# A nanobody against a Micromonospora anti-sigma factor antagonist

The target is an anti-sigma factor antagonist from Micromonospora. Its site comprises an exposed strand, a neighboring helix with acidic and small nonpolar side chains, and the loops leading into both.

Target sequence: MHTKPGQLLSTSVADLRITLTNIGGHLLRVSVAGEVDFATSDELRAALDAVLADLTGTPVEVDLAEVPFLDSSGVHALLDAYAGAADRDCRLVVANAQPVVRRVLEITGVLALLGLAPAGR

Starting nanobody (VHH): QVQLVESGGGLVQAGGSLRLSCAASGSGFNVLAMGWYRQAPGKQREVVATSRPDGSTNYADSVKGRFTISRDNDKNTVDLQMNNLKPEDTADYYCRAFVYLTDYRFYAYWGQGTQVTVSS

Computed backbone of the complex, before any changes:
């Protein structure tokens, strides 16, 4: 009989959480919360793939406001989603990246492909 | 509500094998991904192996060629066959399921963990 570490150690890095919001019926917002790194990037990709599988032509905005960290594996997940969106005639953009994440997106060239909507919305 | 139950951990000598198993149960969800993670004392939790909805798998470099993940989507189970175990594989092993809830939320659930100890 032992207390399981995962239950007591919810102080670990926050788990990835993703929520979908329809904006006026013509934009789907995918709000991502948590760190995106090699441990979670496959989940981000799986969620985006699942979202895109049900769409044709609907613009998708990946809201990164609650993503405090994103590394190269996260970049790859976003690029794969971008390619999948193009295959379905869906525009995919990223929005609200925090400064450190925005820097990663800039130095990897991702902003040239996905764009970045202003945070003022 | 989703519950994950791991089994198969234990003590084994270096060079030995163990098979871990995890089943996701409950209602109101669809499993998108399942995988195995581990946390050694004093270290951060790390990914060991994942199985994606499309059947593709991903492994940490430290376990490639020694560990094999297999998934049964109909039963929502994932197993990890661990061969040629090394002392550095000693850790708590956690099952994780990333699920799609019916209200358009995606969330990860963790099992309670199963201890693997590899003695030299």
């Amino acid at each position: 009989m032992h207390t399981k570490p995962g239950q007591l150690l919810s102080t670990s890095v926050a788990d990835l959480r993703i929520t979908l919001t329809n904006i006026g019926g013509h934009l789907l917002r995918v709000s991502v919360a948590g760190e995106v790194d090699f441990a979670t990037s496959d989940e981000l990709r799986a969620a985006l793939d699942a979202v895109l599988a049900d769409l044709t032509g609907t613009p998708v905005e990946v809201d990164l406001a609650e993503v405090p960290f994103l590394d190269s594996s996260g970049v790859h997940a976003l690029l794969d989603a971008y390619a999948g969106a193009a295959d379905r005639d869906c525009r995919l953009v990223v929005a609200n990246a925090q400064p450190v994440v925005r820097r990663v997106l800039e130095i990897t060239g991702v902003l040239a492909l996905l764009g970045l909507a202003p945070a003022g919305r | 509500q989703v519950q994950l139950v791991e089994s198969g951990g234990g003590l084994v000598q270096a060079g030995g094998s163990l098979r871990l198993s995890c089943a996701a149960s409950g209602s109101g969800f669809n499993v998108l991904a399942m995988g195995w993670y581990r946390q050694a004392p004093g270290k951060q939790r790390e990914v060991v192996a994942t199985s994606r909805p499309d059947g593709s798998t991903n492994y940490a470099d430290s376990v490639k060629g020694r560990f094999t993940i297999s998934r049964d989507n109909d039963k929502n189970t994932v197993d990890l066959q661990m061969n040629n175990l090394k002392p550095e594989d000693t850790a708590d092993y956690y099952c994780r399921a990333f699920v799609y809830l019916t209200d358009y939320r995606f969330y990860a659930y963790w099992g309670q963990g199963t201890q693997v100890t590899v003695s030299s």

Numbering runs sequentially along each chain and follows no antibody scheme. All structures and binding changes here are computed, and none is measured experimentally. Each mutant is made from the best design so far, the incumbent, and compared with it.

## CDR3 and CDR1 against the strand and helix

R96E/F106S is predicted to bind much more weakly than the starting design. In the incumbent's CDR3, R96 forms salt bridges with target D15 and E43, while F106 pairs its backbone with target I18 and lies against I18, L20, A47 and V51. The mutant cannot be placed reliably, so charge repulsion and lost nonpolar packing are only inferred causes.

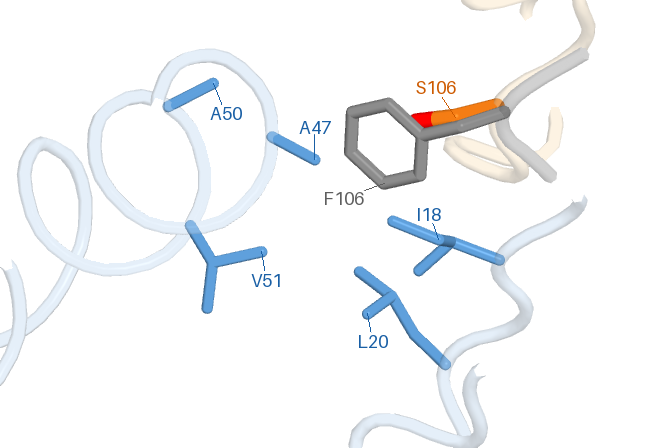
F106S overlaid on the incumbent's pose near target I18, L20, A47 and V51, with the old side chain gray, the new one orange and target residues blue. Dashes in these pictures mark polar contacts in a single prediction; the text goes by what most predictions agree on, which may be fewer bonds.

With R96Q/F98Y, predicted affinity falls sharply. Binder F98, also in CDR3, normally rests on target L16, E43 and A47. Tyrosine adds a hydroxyl that may crowd this spot, and glutamine removes the charge facing the target's acids. No dependable complex emerges to show which matters.

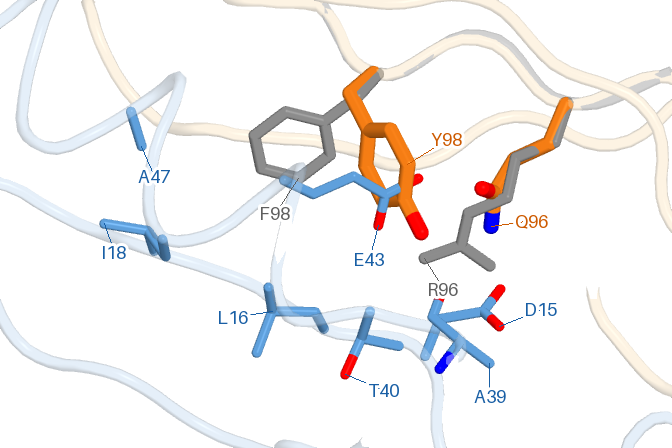
R96Q/F98Y superimposed on the incumbent's pose, near target D15, L16, E43 and A47.

L32K/R96L is strongly disfavored by the calculation. In the incumbent, CDR1 residue L32 covers A46 and A50 of the target helix. Although the mutant's position is uncertain, both substitutions look mismatched: lysine brings a charge to alanines, and leucine offers hydrocarbon to acids.

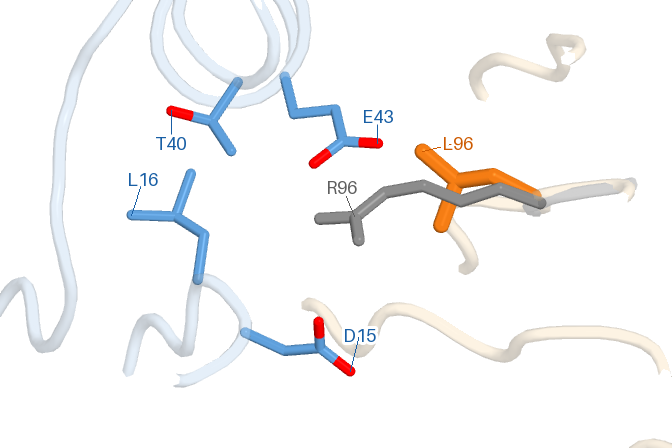
R96L laid onto the incumbent's pose beside target D15, L16, T40 and E43.

For F98H/F106E, the drop in predicted affinity is large. Both binder phenylalanines contact the mostly nonpolar surface between the target's strand and helix. Burying polar groups there, especially a carboxylate, is probably costly, though the new contacts remain unresolved.

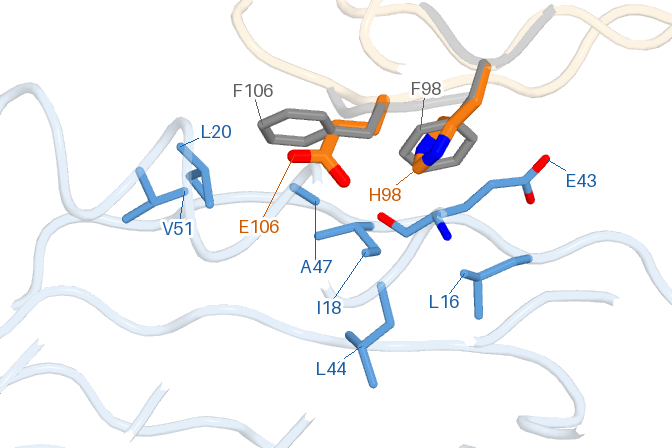
F98H/F106E overlaid on the incumbent's pose among target L16, I18, L20, E43 and A47.

R105M/F106Q is predicted to bind far more weakly. Binder R105 only grazes target I18 and T19, so it has less to lose than its well-packed neighbor. Removal of the F106 ring is the likelier cause, but there is no trustworthy model of this complex.

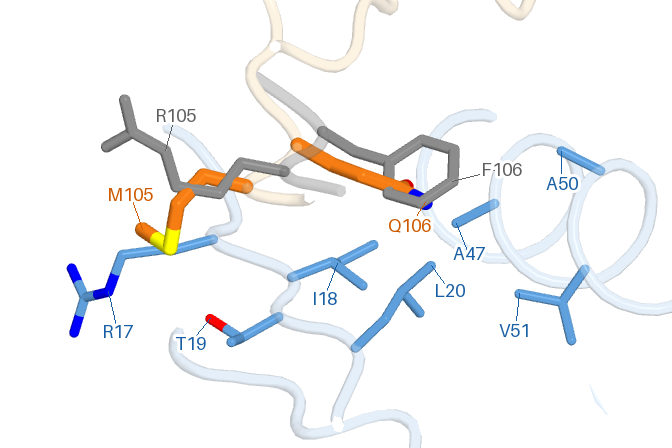
R105M/F106Q with target I18, T19, L20, A47 and V51.

The calculation heavily disfavors L32Y/F98Y. Both original binder side chains sit against alanines of the target helix, and both replacements are larger. Crowding could explain why the mutant finds no clear placement.

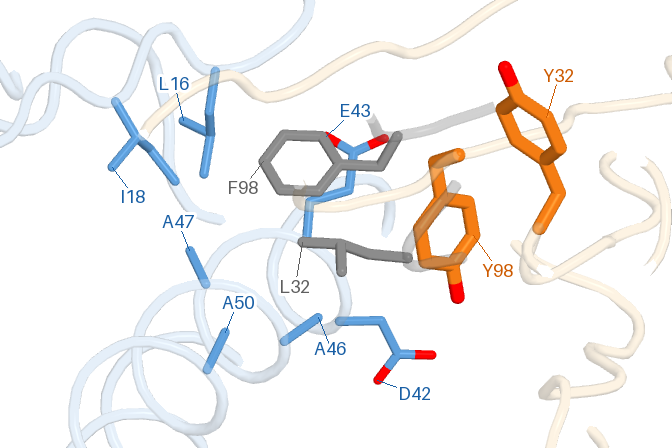
L32Y/F98Y with target L16, E43, A46, A47 and A50.

R105A/Y107W lowers predicted affinity. Binder Y107 lies against R17 of the target strand, where tryptophan may fit less well, while alanine trims a side chain that makes little contact. With the mutant's geometry in doubt, neither substitution can be singled out.

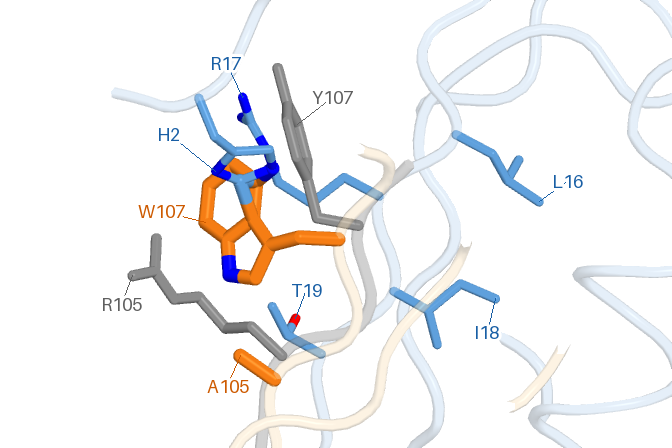
R105A/Y107W beside target L16, R17, I18 and T19.

R96F/Y107S is expected to bind much more weakly. Phenylalanine cannot form salt bridges with target D15 and E43, and serine is probably too short to cover target R17. These are inferences from the incumbent, since the mutant does not dock convincingly.

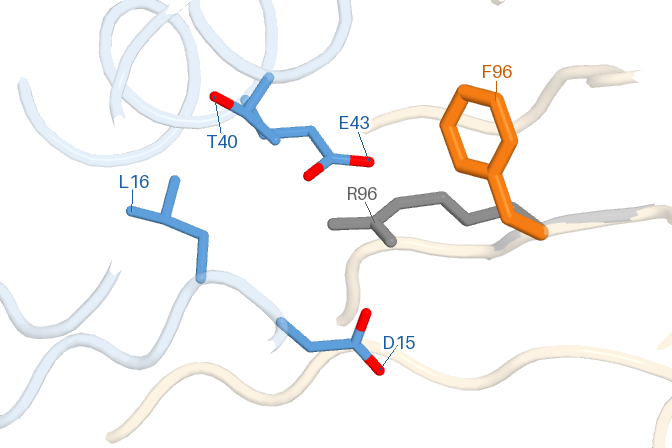
R96F superimposed on the incumbent's pose near target D15, L16, T40 and E43.

With R105S/F106Q, predicted affinity falls steeply, and the binding mode is again unclear. F106Q has now fared similarly beside two quite different residues at binder position 105, which points toward the lost ring.

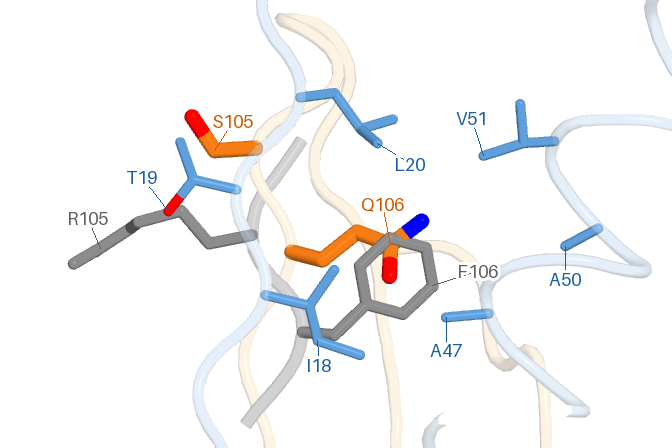
R105S/F106Q with target I18, T19, L20, A47 and V51.

R105N/A108P is predicted to bind much more tightly and becomes the incumbent. Binder N105 hydrogen-bonds to target T19, which arginine only brushed. P108 sits against target D15, where alanine scarcely reached, and may also stiffen CDR3. Elsewhere, binder A33 gains contact with target E43, while binder Y37 loses its packing against target A39. Binder R96 gives up its D15 salt bridge and its E43 packing but keeps the E43 salt bridge. Either substitution, or both, could account for the gain.

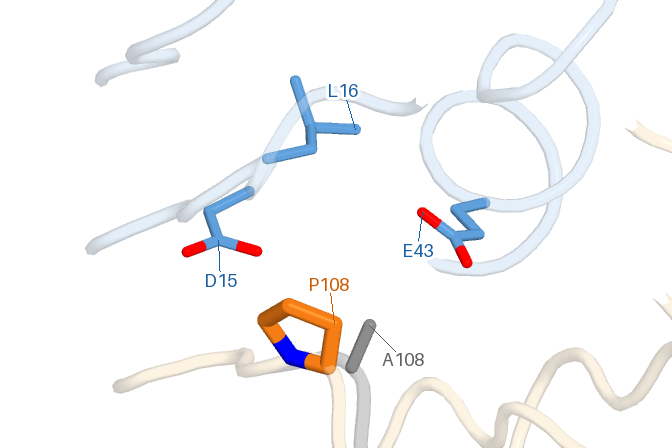
A108P beside target D15, L16 and E43.

V31P/N105T is favored by the calculation, and both substitutions are carried forward. Binder position 31, in CDR1, makes no stable target contact before or after. T105 loses the hydrogen bond to target T19 and merely skims the strand. The contacts do not explain this improvement.

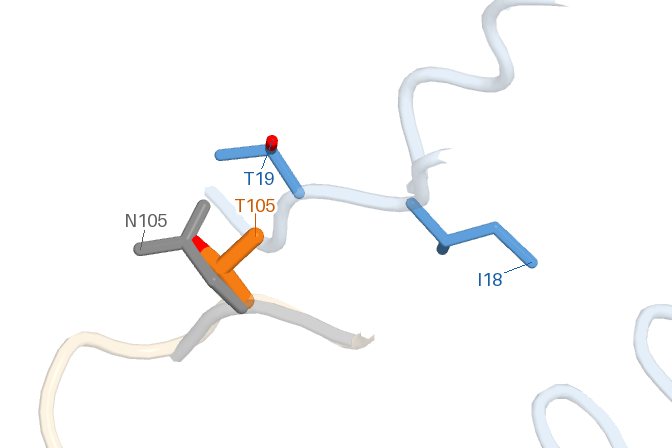
N105T beside target I18 and T19.

## CDR2 and CDR3 across the site

N58S/Y100Q leaves predicted affinity essentially unchanged, so the incumbent stays. In CDR2, binder position 58 trades packing against target F38 for a hydrogen bond to D42. In CDR3, Q100 loses the tyrosine's contact with target L20, but binder Y104 now leans on that leucine. The exchanges may cancel.

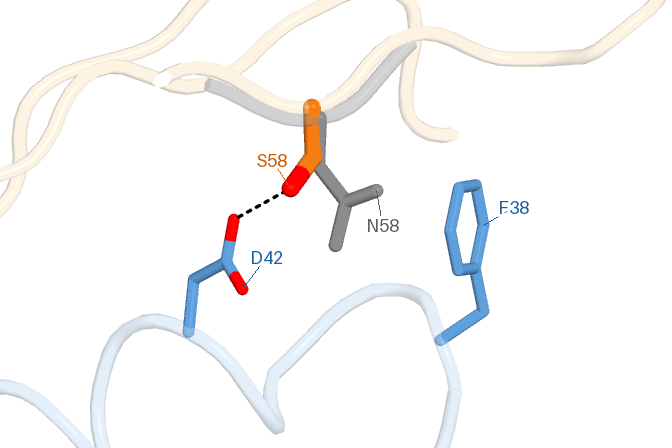
N58S with target F38 and D42.

Y59F/Y100F is predicted to bind about as tightly as the incumbent and is not kept. Binder position 59 remains marginal to target F38, and F100 still covers target L20, suggesting that neither hydroxyl matters much. Binder L32 loses contact with target A46 at no evident cost.

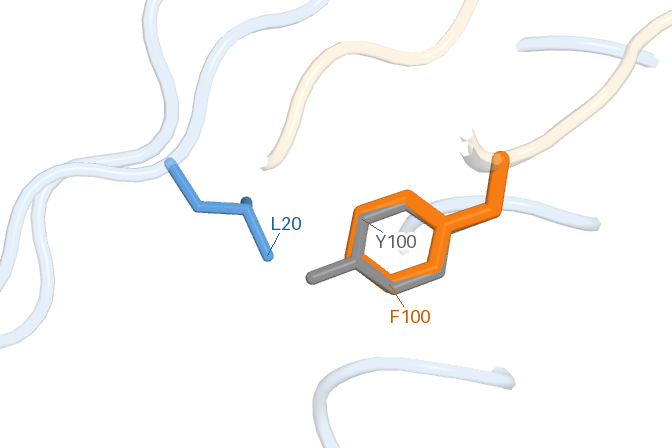
Y100F beside target L20.

R96I/Y104E brings a large fall in predicted affinity. The incumbent's R96 hydrogen-bonds to the backbone of target A14 and pairs with E43, and isoleucine can do neither. Binder Y104 makes a backbone hydrogen bond with target L20, which glutamate could keep, though it would put a charge near nonpolar surface. The mutant has no reliable placement to confirm either effect.

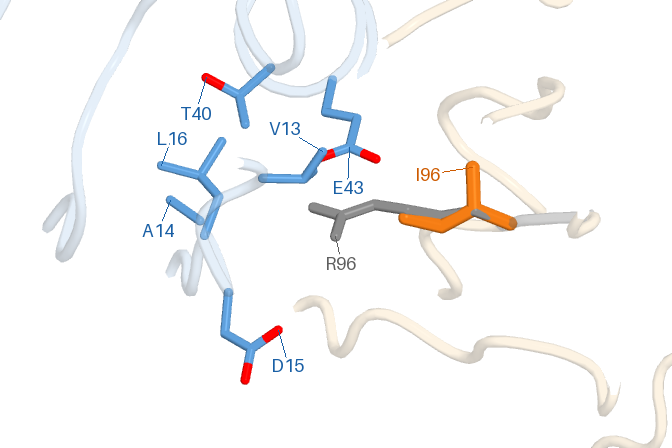
R96I laid onto the incumbent's pose near target A14, D15, L16 and E43.

N58G/Y59F is predicted to bind more weakly. G58 loses contact with target F38 and, unlike serine, gains nothing in return, while F59 stays peripheral. Binder L32, A33 and R52 also lose packing against the target helix. Since Y59F appeared in a neutral mutant, glycine is the likelier cause, perhaps through a looser CDR2.

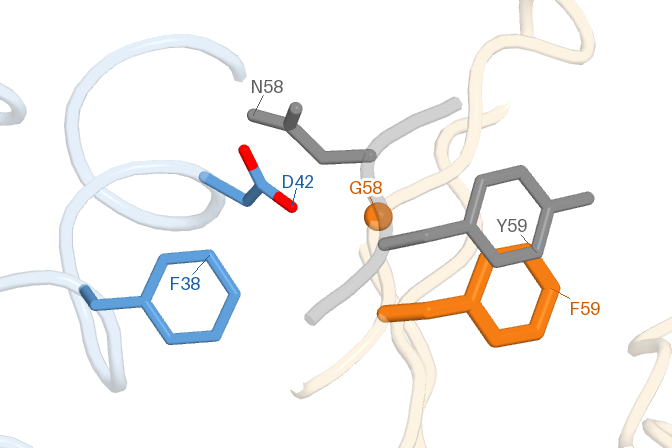
N58G/Y59F with target F38 and D42.

## The strand edge and the helix face

The calculation disfavors Y104N/F106Q. Both backbone hydrogen bonds to the target strand survive, N104 rests against target L20, and binder Y107 gains a hydrogen bond and packing with target D15. However, Q106 no longer reaches target L20 or V51, binder Y100 leaves L20, and binder L32 leaves target A46 and A50. Strand pairing apparently does not make up for lost nonpolar packing.

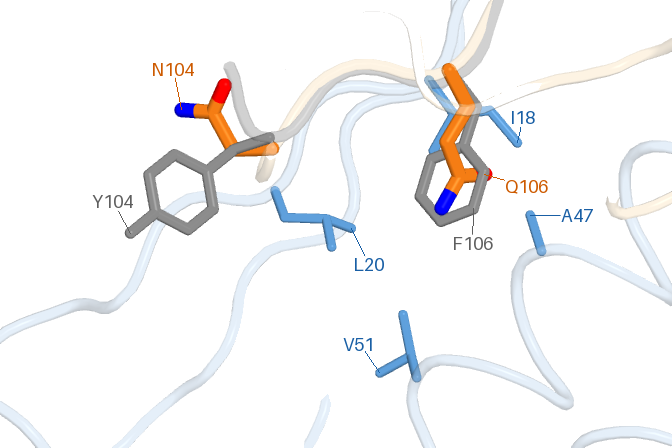
Y104N/F106Q among target I18, L20, A47 and V51.

With L32V/F98Q, predicted affinity rises, making this mutant the incumbent. The smaller V32 keeps target A46 but lets go of A50. Q98 gives up target L16 and I18, stays against E43 and adds a hydrogen bond to its backbone. Elsewhere, binder Y37 regains packing against target A39, binder T105 hydrogen-bonds to target T19, and binder F106 reaches target A50. Less bulk may let the interface settle more closely, though neither substitution is tested alone.

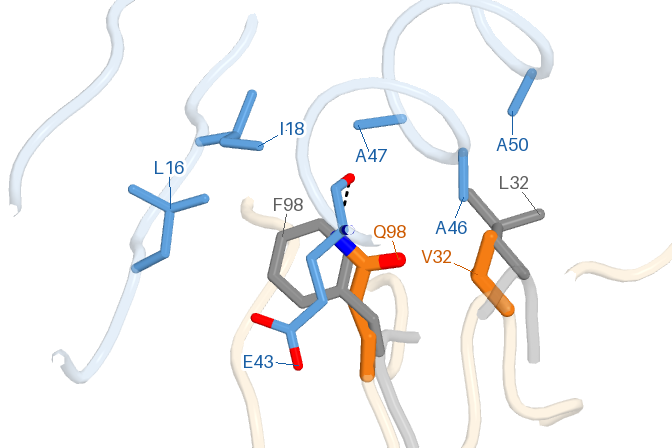
L32V/F98Q with target L16, I18, E43, A46 and A50.

## The whole interface

The best design carries V31P/L32V/F98Q/R105T/A108P. It is predicted to bind much more tightly than the start, and its interface is modelled with confidence.

Final sequence: QVQLVESGGGLVQAGGSLRLSCAASGSGFNPVAMGWYRQAPGKQREVVATSRPDGSTNYADSVKGRFTISRDNDKNTVDLQMNNLKPEDTADYYCRAQVYLTDYTFYPYWGQGTQVTVSS

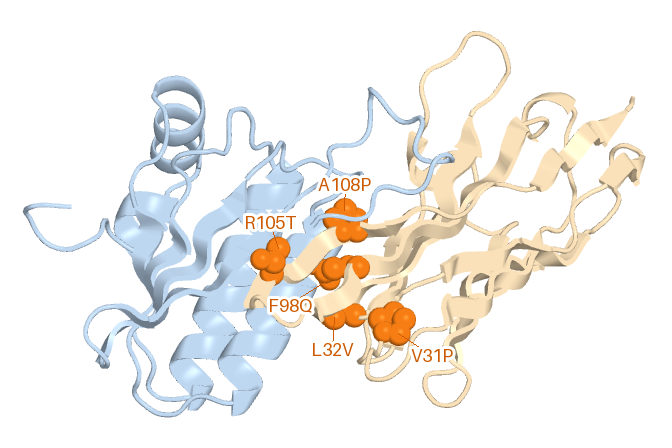
The final complex, with the target pale blue, the binder pale orange and side chains that differ from the start as orange spheres.

The predictions favor a CDR3 that pairs with the target strand through the backbones of binder positions 104 and 106, with a large nonpolar side chain, F106, between strand and helix. They also favor arginine at binder position 96, facing target E43 and the A14 backbone. Every mutant replacing R96 or F106 is disfavored, although each carries a second substitution.

Around these anchors, the favored binders have a small polar residue at 105 near target T19, proline at 108 against target D15, and tyrosine at 107 on target R17. Along the helix, compact V32 and hydrogen-bonding Q98 are favored as a pair. Binder T50, R52 and N58 supply polar partners for target D42, while framework Y37 and V47 cover the target's F38–A39 loop.

The calculations argue against acidic or uncharged residues at binder position 96 and polar ones at 106. More tentatively, they disfavor extra bulk at 32 and 98, and glycine at 58.